# Editing a nanobody against a serine/threonine protein kinase

The target, annotated as a eukaryotic non-specific serine/threonine protein kinase and possibly just one domain of it: MGYGTLDNGDWLMVGMSIFSKDRSVELRMQDDGKLAIYYNNRCAWQSTDQQISNAKGAIMQGDGNFCIYDKNGKATWHTNTAAPKGDNKTFVAVQDDGNLVLYRDGGATPIWSSKSNK

The starting binder, a nanobody: AVQLQASGGGFVQPGGSLRLSCAASGFTFSEYLMGWFRQAPGKEREFVSAILPGSGTTYYADSVKGRFTISRDNSKNTVYLQMNSLRAEDTATYYCAARDIGDSSAYSRLYWGQGTQVTVSS

In silico complex, binder last:
């Protein structure tokens, strides 16, 4: 994983993390079923308040939606960025500013943000 | 200041090839997303190709996939677009662009260079 991106088609499985460029910001796919952003030793953002015990991971889908699935294939959270909002060139970036951003058009257009800026 | 200078455009027959270059300065080149866009007269500017920093993952517009190849040379601070099997529909002004997707803005700026003209005509 380069510079804190999850490329189109890639999974972030439960128990795994990606870090921003300067590694000050962590996106963690937790075993409680939440995506979370950590910086300055605190949780700055979570995908949902609800926990699940059977989470699989998060995927940057080919349709441009970024989704958390359980092991039964049920979507438990998503950014609601499926086509036409997103595209097959959409990727997720974890930024040094603490923000999680989806970019479409191969990086040309931001289409979603966690709004977790420092 | 960020500067992007695109070059390599020209007049070419259908089926021909051109290689565009974009020399960059004023930022740490290896850390930026680099991309190419184009605009034909009377049309909106459209995405052509991008190459991510770090991973080097490339993206292409469907209309150019298989014909165009984006690459970067971090030692020369330059991004390239190799354009093969050119068609009349590829006629446009081509612009290079840069974005720091790892820096301090949720709305990080897309910096633009001046364009270079590509004309494909028999």
């Amino acid at each position: 994983m380069g510079y804190g991106t999850l490329d189109n088609g890639d999974w972030l499985m439960v128990g795994m993390s990606i870090f921003s460029k300067d590694r000050s910001v962590e996106l963690r796919m937790q075993d409680d079923g939440k995506l979370a952003i950590y910086y300055n030793n605190r949780c700055a953002w979570q995908s949902t308040d609800q926990q699940i015990s059977n989470a699989k991971g998060a995927i940057m889908q080919g349709d441009g939606n970024f989704c958390i699935y359980d092991k039964n294939g049920k979507a438990t959270w998503h950014t609601n960025t499926a086509a036409p909002k997103g595209d097959n060139k959409t990727f997720v970036a974890v930024q040094d500013d603490g923000n999680l951003v989806l970019y479409r058009d191969g990086g040309a257009t931001p289409i979603w943000s966690s709004k977790s800026n420092k | 200041a960020v500067q992007l200078q695109a070059s390599g455009g020209g007049f070419v027959q259908p089926g021909g090839s051109l290689r565009l270059s974009c020399a960059a300065s004023g930022f740490t080149f290896s850390e930026y997303l680099m991309g190419w866009f184009r605009q034909a007269p009377g049309k909106e500017r459209e995405f052509v190709s991008a190459i991510l920093p770090g991973s080097g993952t490339t993206y292409y517009a469907d209309s150019v996939k298989g014909r165009f190849t984006i690459s970067r040379d971090n030692s020369k601070n330059t991004v390239y677009l190799q354009m093969n099997s050119l068609r009349a529909e590829d006629t446009a002004t081509y612009y290079c662009a840069a974005r720091d997707i790892g820096d301090s803005s949720a709305y990080s700026r897309l910096y633009w260079g001046q364009g270079t003209q590509v004309t494909v005509s028999s």

The site combines target strand residues, including F91, Q95 and Y103, with target loops carrying Y3, D7, K21, K89, D96, D97 and G106. The binder meets it with all three complementarity-determining regions (CDRs) and part of its framework. Numbering is sequential along each chain and follows no antibody scheme.

Every structure and outcome here is computed, and none is measured. Each mutant is made from the running best, initially the starting binder, and compared with it.

## 1. G54S and D103R

Binder G54, in CDR2, grazes target Y3, while D103, in CDR3, lightly touches target Q95 and D97. With both edits the modelled interaction gets much stronger, and this mutant becomes the running best.

S54 rests against target Y3 and hydrogen-bonds to its backbone, and the binder's I101 backbone gains a bond to target Q95. R103 lies near target K21, normally an unfavorable pairing of positive charges. Neither edit can be credited separately.

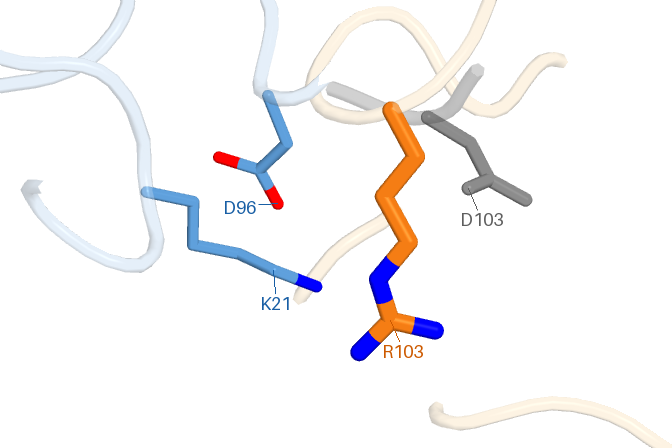
D103R beside target K21 and D96, with the old side chain gray, the new one orange and target residues blue. Throughout, dashed lines are the polar contacts of just the one model drawn; the description keeps to bonds found in a majority of the models.

## 2. S104L

In CDR3, the backbone of S104 hydrogen-bonds to target Q95. Leucine here is predicted to be strongly deleterious, so serine stays. The mutant cannot be placed reliably on the target, leaving no contacts to explain the result.

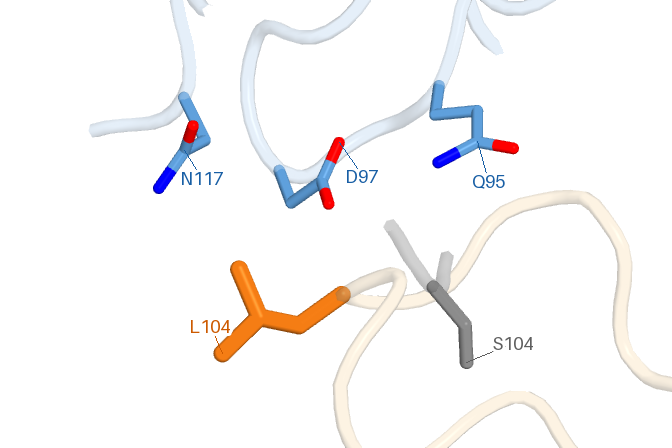
S104L with target Q95, D97 and N117.

## 3. L33D

L33, in CDR1, lies against the ring of target F91. The aspartate mutant is far less likely to bind, by the model, and is dropped. No dependable binding orientation emerges, plausibly because burying a charge beside a nonpolar ring is costly.

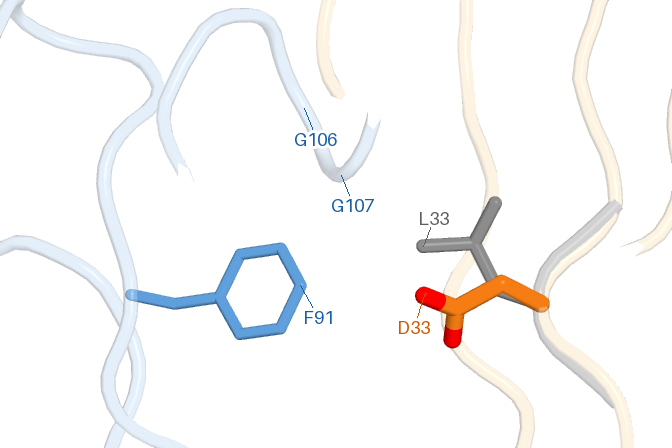
L33D laid onto the earlier design's pose, near target F91, G106 and G107.

## 4. S54R and S104T

Binder S54 bonds to the backbone of target Y3, and the S104 backbone bonds to target Q95. This mutant is far inferior by the score, and both serines remain.

R54 contacts target Y3 and K21, and T104 meets target D97. Both old hydrogen bonds disappear, as does the salt bridge from binder E31 to target K21. Arginine may disturb that charge pair, though threonine could also contribute.

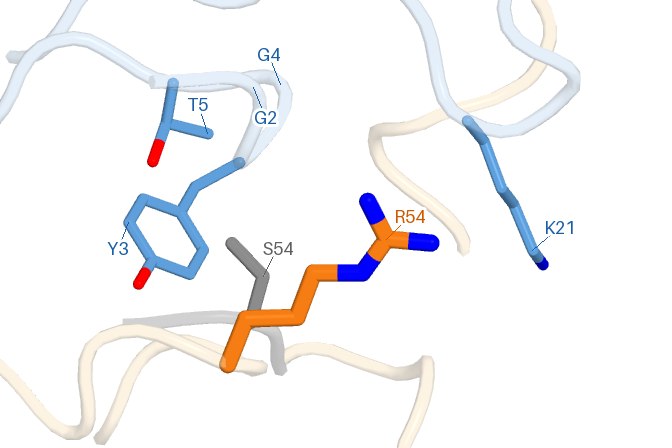
S54R with target G2, Y3, G4, T5 and K21.

## 5. A50T and S105E

A50, in CDR2, sits against target G106, and the backbone of S105, in CDR3, bonds to target D97. The pair is predicted to be beneficial, and both edits enter the running best.

T50 keeps the contact with target G106 and adds a hydrogen bond to its backbone, whereas E105 finds no lasting partner. Threonine's small, hydroxyl-bearing side chain seems suited to this exposed backbone, but its effect is not isolated.

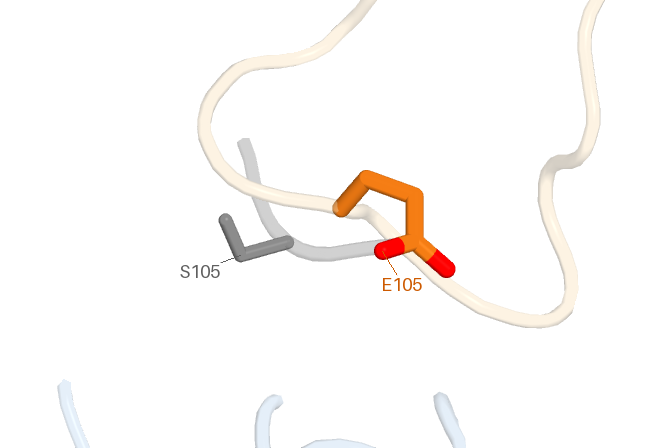
S105E, with the old binder laid onto the new pose and no target residue near enough to draw.

## 6. S55W and Y59F

In CDR2, S55 hydrogen-bonds to target D7, while Y59 bonds to the backbone of target N8 and nestles among target K89, F91 and G106. The modelled interaction gets much weaker, and neither edit is kept.

F59 retains most of the ring's contacts but has no hydroxyl for target N8. W55 only brushes target M1, and binder T57 stops packing against target D7. Losing polar links to this target loop is a likely cause.

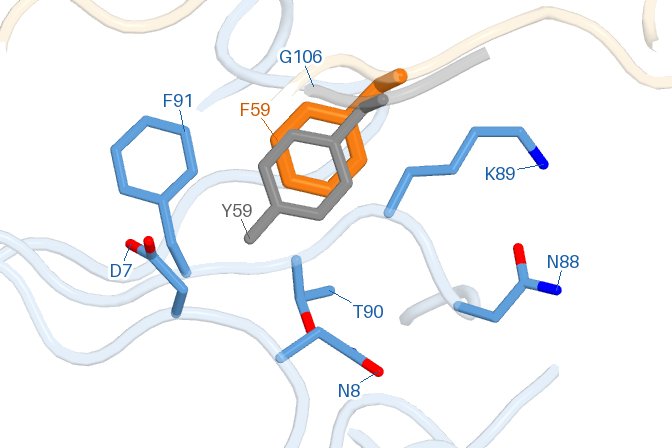
Y59F among target residues including N8, K89, F91 and G106.

## 7. R103G

R103, in CDR3, holds its positive charge close to target K21. Glycine makes the nanobody more likely to bind, by the model, and joins the running best.

G103 forms backbone-to-backbone hydrogen bonds with target D96 and D97. Binder Y107 gains contact with target P110, although I101 loses its bond to target Q95. Glycine probably relieves repulsion and lets the loop bend into a closer fit.

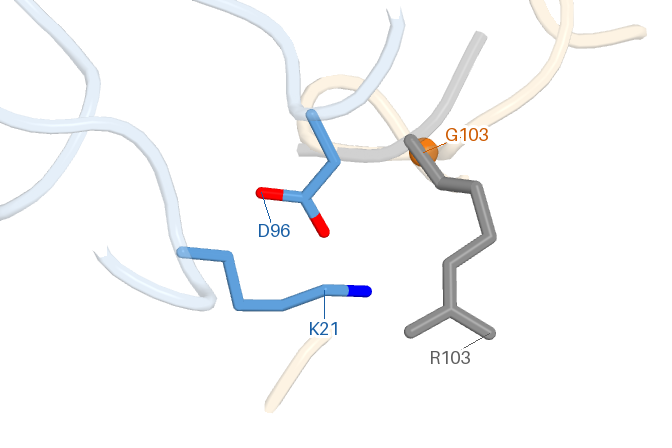
R103G beside target K21 and D96.

## 8. T50E and G102N

Binder T50 bonds to the backbone of target G106, and G102, in CDR3, pairs its backbone with that of target D96. These edits are predicted to be highly deleterious and are discarded. The mutant's placement is uncertain, so crowding by the larger side chains is only a guess.

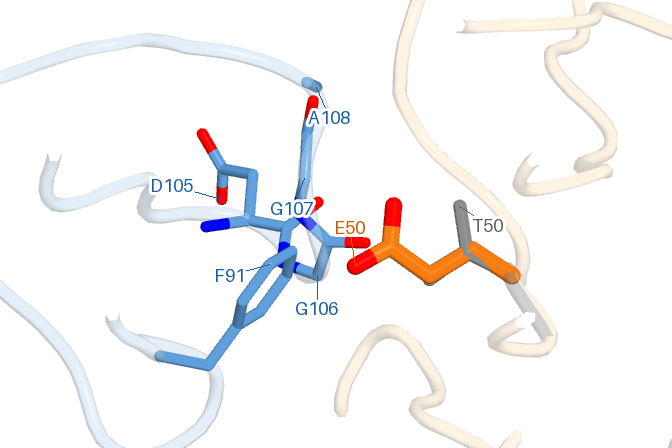
T50E laid onto the earlier design's pose, with target F91 and D105 through A108.

## 9. I101T and G102A

In CDR3, I101 leans on target F91, and G102 bonds to the backbone of target D96. By the score this mutant is inferior, leaving the running best unchanged.

Both contacts survive, but A102 now presses on target K21, which loses its salt bridge to binder D100. Binder Y107 also leaves target P110. The added methyl group may displace the loop, and threonine offers less nonpolar surface than isoleucine.

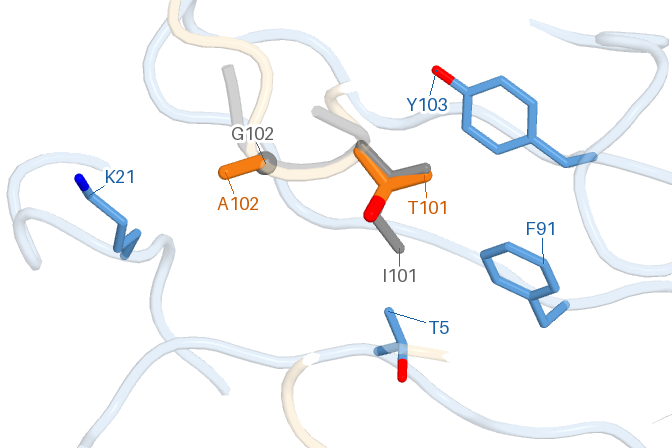
I101T and G102A with target T5, K21, F91 and Y103.

## 10. S104L

In the current running best, S104 only skims target D97. This time leucine is predicted to be roughly neutral, and serine is retained.

L104 lies against target D96 and D97, and binder A106 reaches target Q95, with no net benefit. The contrast with mutant 2 shows that an edit depends on its surroundings: binder positions 50, 103 and 105 have since changed, and the latter two flank this residue.

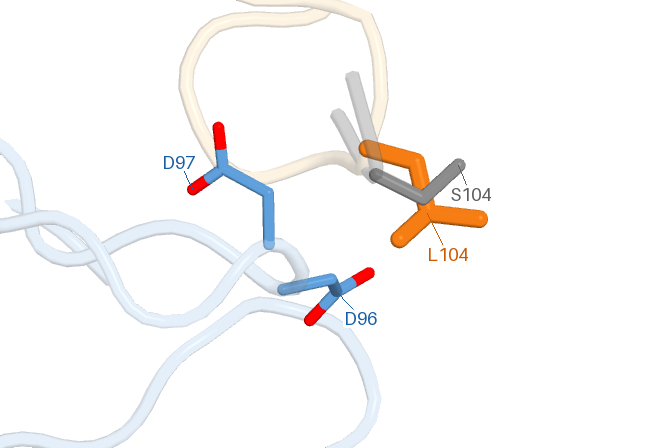
S104L beside target D96 and D97.

## 11. Y59N and Y107T

Binder Y59 spans target N8, K89, F91 and G106, while Y107, in CDR3, covers target V101, P110 and S113. Replacing both weakens the modelled interaction, so the tyrosines stay.

N59 reaches only target K89 and G106, and T107 makes no persistent contact. Binder L33 and F47 also lose some packing. The small polar replacements probably cannot cover the surfaces the rings do.

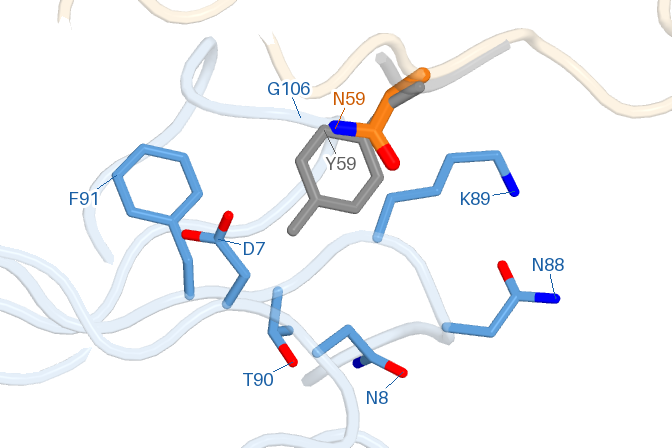
Y59N among target residues including N8, K89, F91 and G106.

## 12. T57G and Y59W

In CDR2, T57 touches and hydrogen-bonds to target D7, and Y59 bonds to the backbone of target N8. By the model, this mutant is much less likely to bind, and it is set aside.

G57 has no stable partner, and W59 keeps only target K89 and G106. Binder S54 and S55 lose their hydrogen bonds too, suggesting that the edits together loosen much of CDR2.

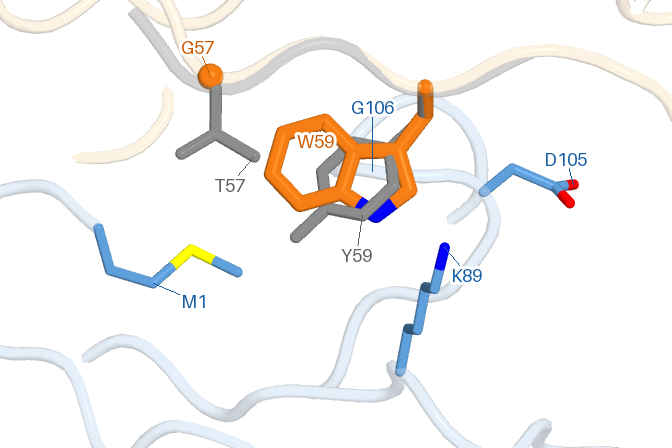
Y59W and T57G, with the old binder laid onto the new pose, near target M1, K89, D105 and G106.

## 13. L33S

L33 provides CDR1's contact with target F91. Serine is far inferior by the score and is not kept.

S33 makes no sustained contact with the target. Since an uncharged replacement also fares badly, the aspartate result probably reflects lost nonpolar bulk as well as any cost of charge.

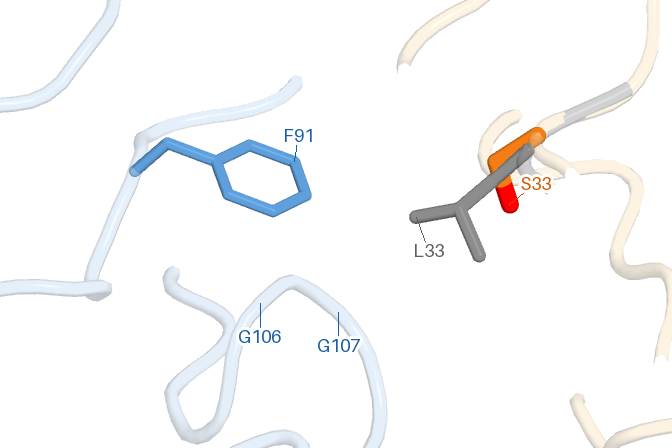
L33S near target F91, G106 and G107.

## 14. S54L and I101T

Binder S54 touches target G2 and Y3, bonding to the latter's backbone, and I101 rests on target F91. The combination is predicted to be deleterious, and the running best stands.

L54 still meets target Y3 but without the hydrogen bond. T101 has only glancing contacts with target F91, A93, Q95 and Y103. Together with mutant 9, this hints that position 101 prefers a hydrophobic side chain, though neither mutant isolates it.

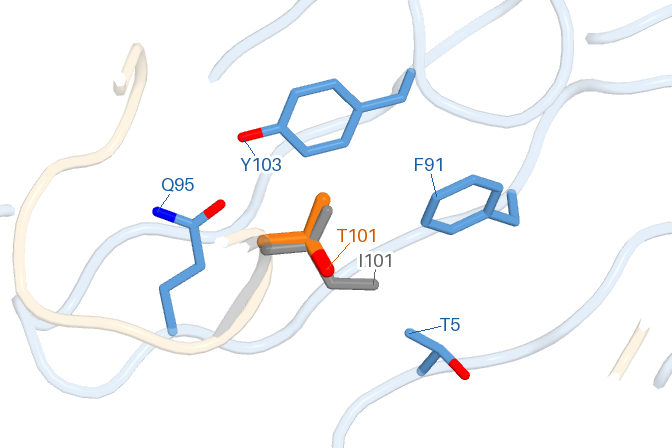
I101T with target T5, F91, Q95 and Y103.

## 15. R99D and S104Y

In CDR3, R99 lies along target Y103 and bonds to the backbone of target G107 and A108, while S104 grazes target D97. The modelled interaction becomes far weaker, and both edits are dropped.

D99 scarcely reaches target G107, and Y104 merely brushes target Q95 and D97. The binder shifts, and its E31 loses the salt bridge to target K21. R99D is the likelier cause, since aspartate lacks arginine's reach and hydrogen-bond donors.

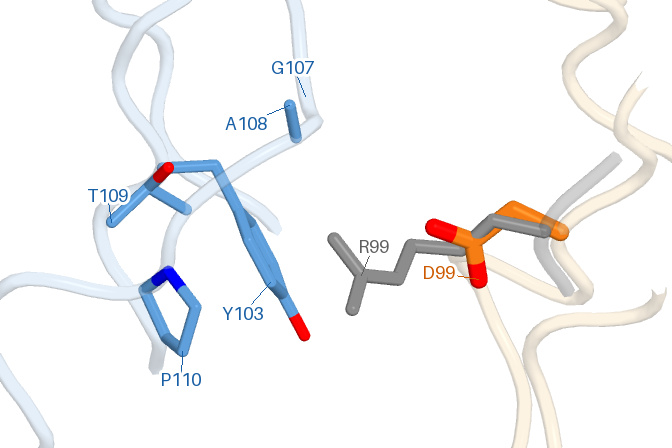
R99D with target Y103 and G107 through P110.

## 16. L33N and S54I

Binder L33 contacts target F91, and S54 contacts target G2 and Y3. Binding is much less likely for this mutant, by the model, so it goes no further.

N33 trades target F91 for a hydrogen bond to the backbone of target G106, and I54 touches target Y3 without bonding to it. The new bond apparently cannot replace leucine's nonpolar bulk, although S54I may share the blame.

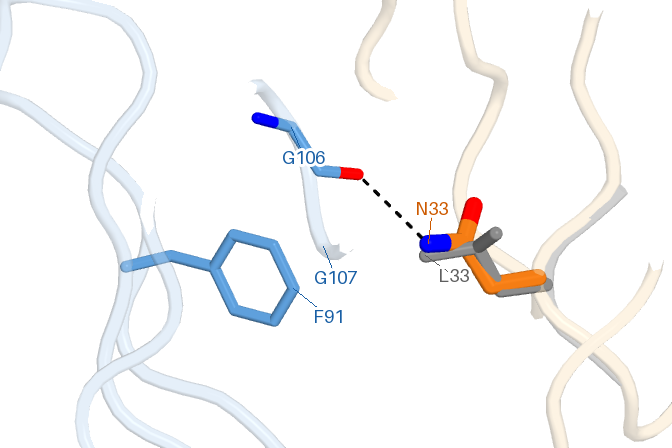
L33N near target F91, G106 and G107.

## 17. S54Y

Here binder S54, with its bond to the backbone of target Y3, is edited alone. The modelled interaction stays about the same, and serine remains.

Y54 gives up target G2 and Y3 and only skims target K21. Serine's hydrogen bond therefore seems dispensable here, a caution against blaming its loss for the earlier double mutants' results.

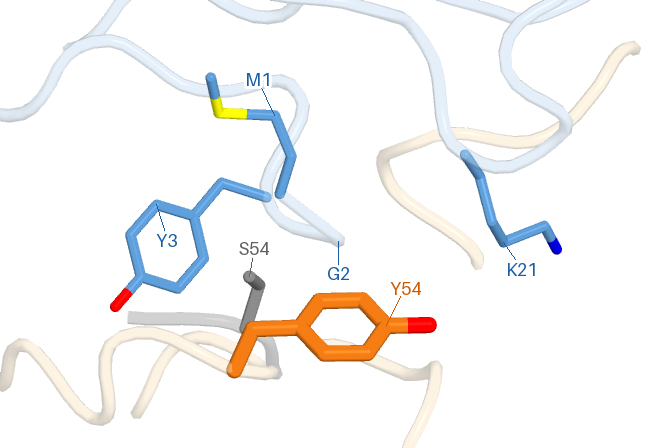
S54Y with target M1, G2, Y3 and K21.

## 18. E105S

E105, in CDR3, makes only faint contact with target Q95 and D97. Returning to serine is predicted to be about neutral, so glutamate stays.

S105 touches the same residues just as lightly, which suggests that A50T drives the gain in mutant 5. Binder L33 loses its packing against target F91 without evident cost, so leucine's nonpolar character may matter more than that particular contact.

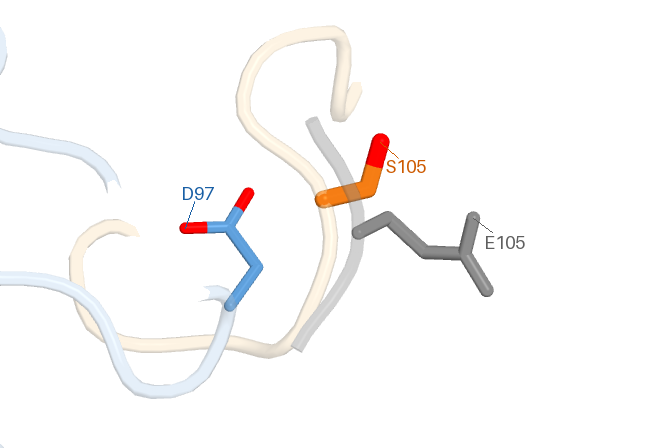
E105S beside target D97.

## The final design

The overall best is mutant 7, which carries A50T, G54S, D103G and S105E relative to the start. It is far superior to the starting binder by the score, and its interface is predicted with confidence.

Its sequence: AVQLQASGGGFVQPGGSLRLSCAASGFTFSEYLMGWFRQAPGKEREFVSTILPSSGTTYYADSVKGRFTISRDNSKNTVYLQMNSLRAEDTATYYCAARDIGGSEAYSRLYWGQGTQVTVSS

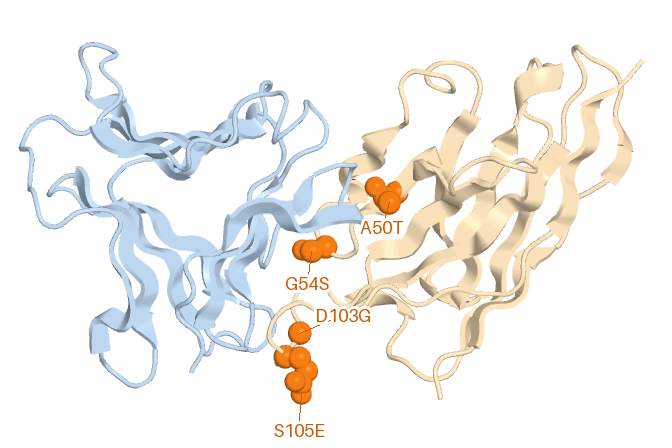
The whole final complex, with the target pale blue, the binder pale orange and side chains that differ from the start as orange spheres.

## What this target wants from a binder

The predictions favor nonpolar cover around target F91, supplied by binder L33, L52, I101 and Y59. The evidence is clearest for leucine at 33, where every polar replacement tried is predicted to be strongly deleterious.

They also favor hydrogen bonds to exposed target backbone. Glycines at binder 102 and 103 fit against the target's D96–D97 loop, binder T50 reaches target G106, binder Y59 reaches target N8, and binder R99 reaches target G107 and A108. Hydroxyls at binder 55 and 57 suit target D7, and a ring at binder 107 suits the patch around target P110. Apart from G103, these preferences rest on paired edits. Salt bridges from binder E31 and D100 to target K21, and from binder D62 to target K89, complete the polar contacts but are never edited directly.

Binder positions 54 and 105 tolerate some change, and 104 depends on its surroundings. The predictions argue against positive charge near target K21, larger side chains at binder 102, acidic residues at binder 33, 50 or 99, and removing the CDR2 hydroxyls that face target D7 and N8.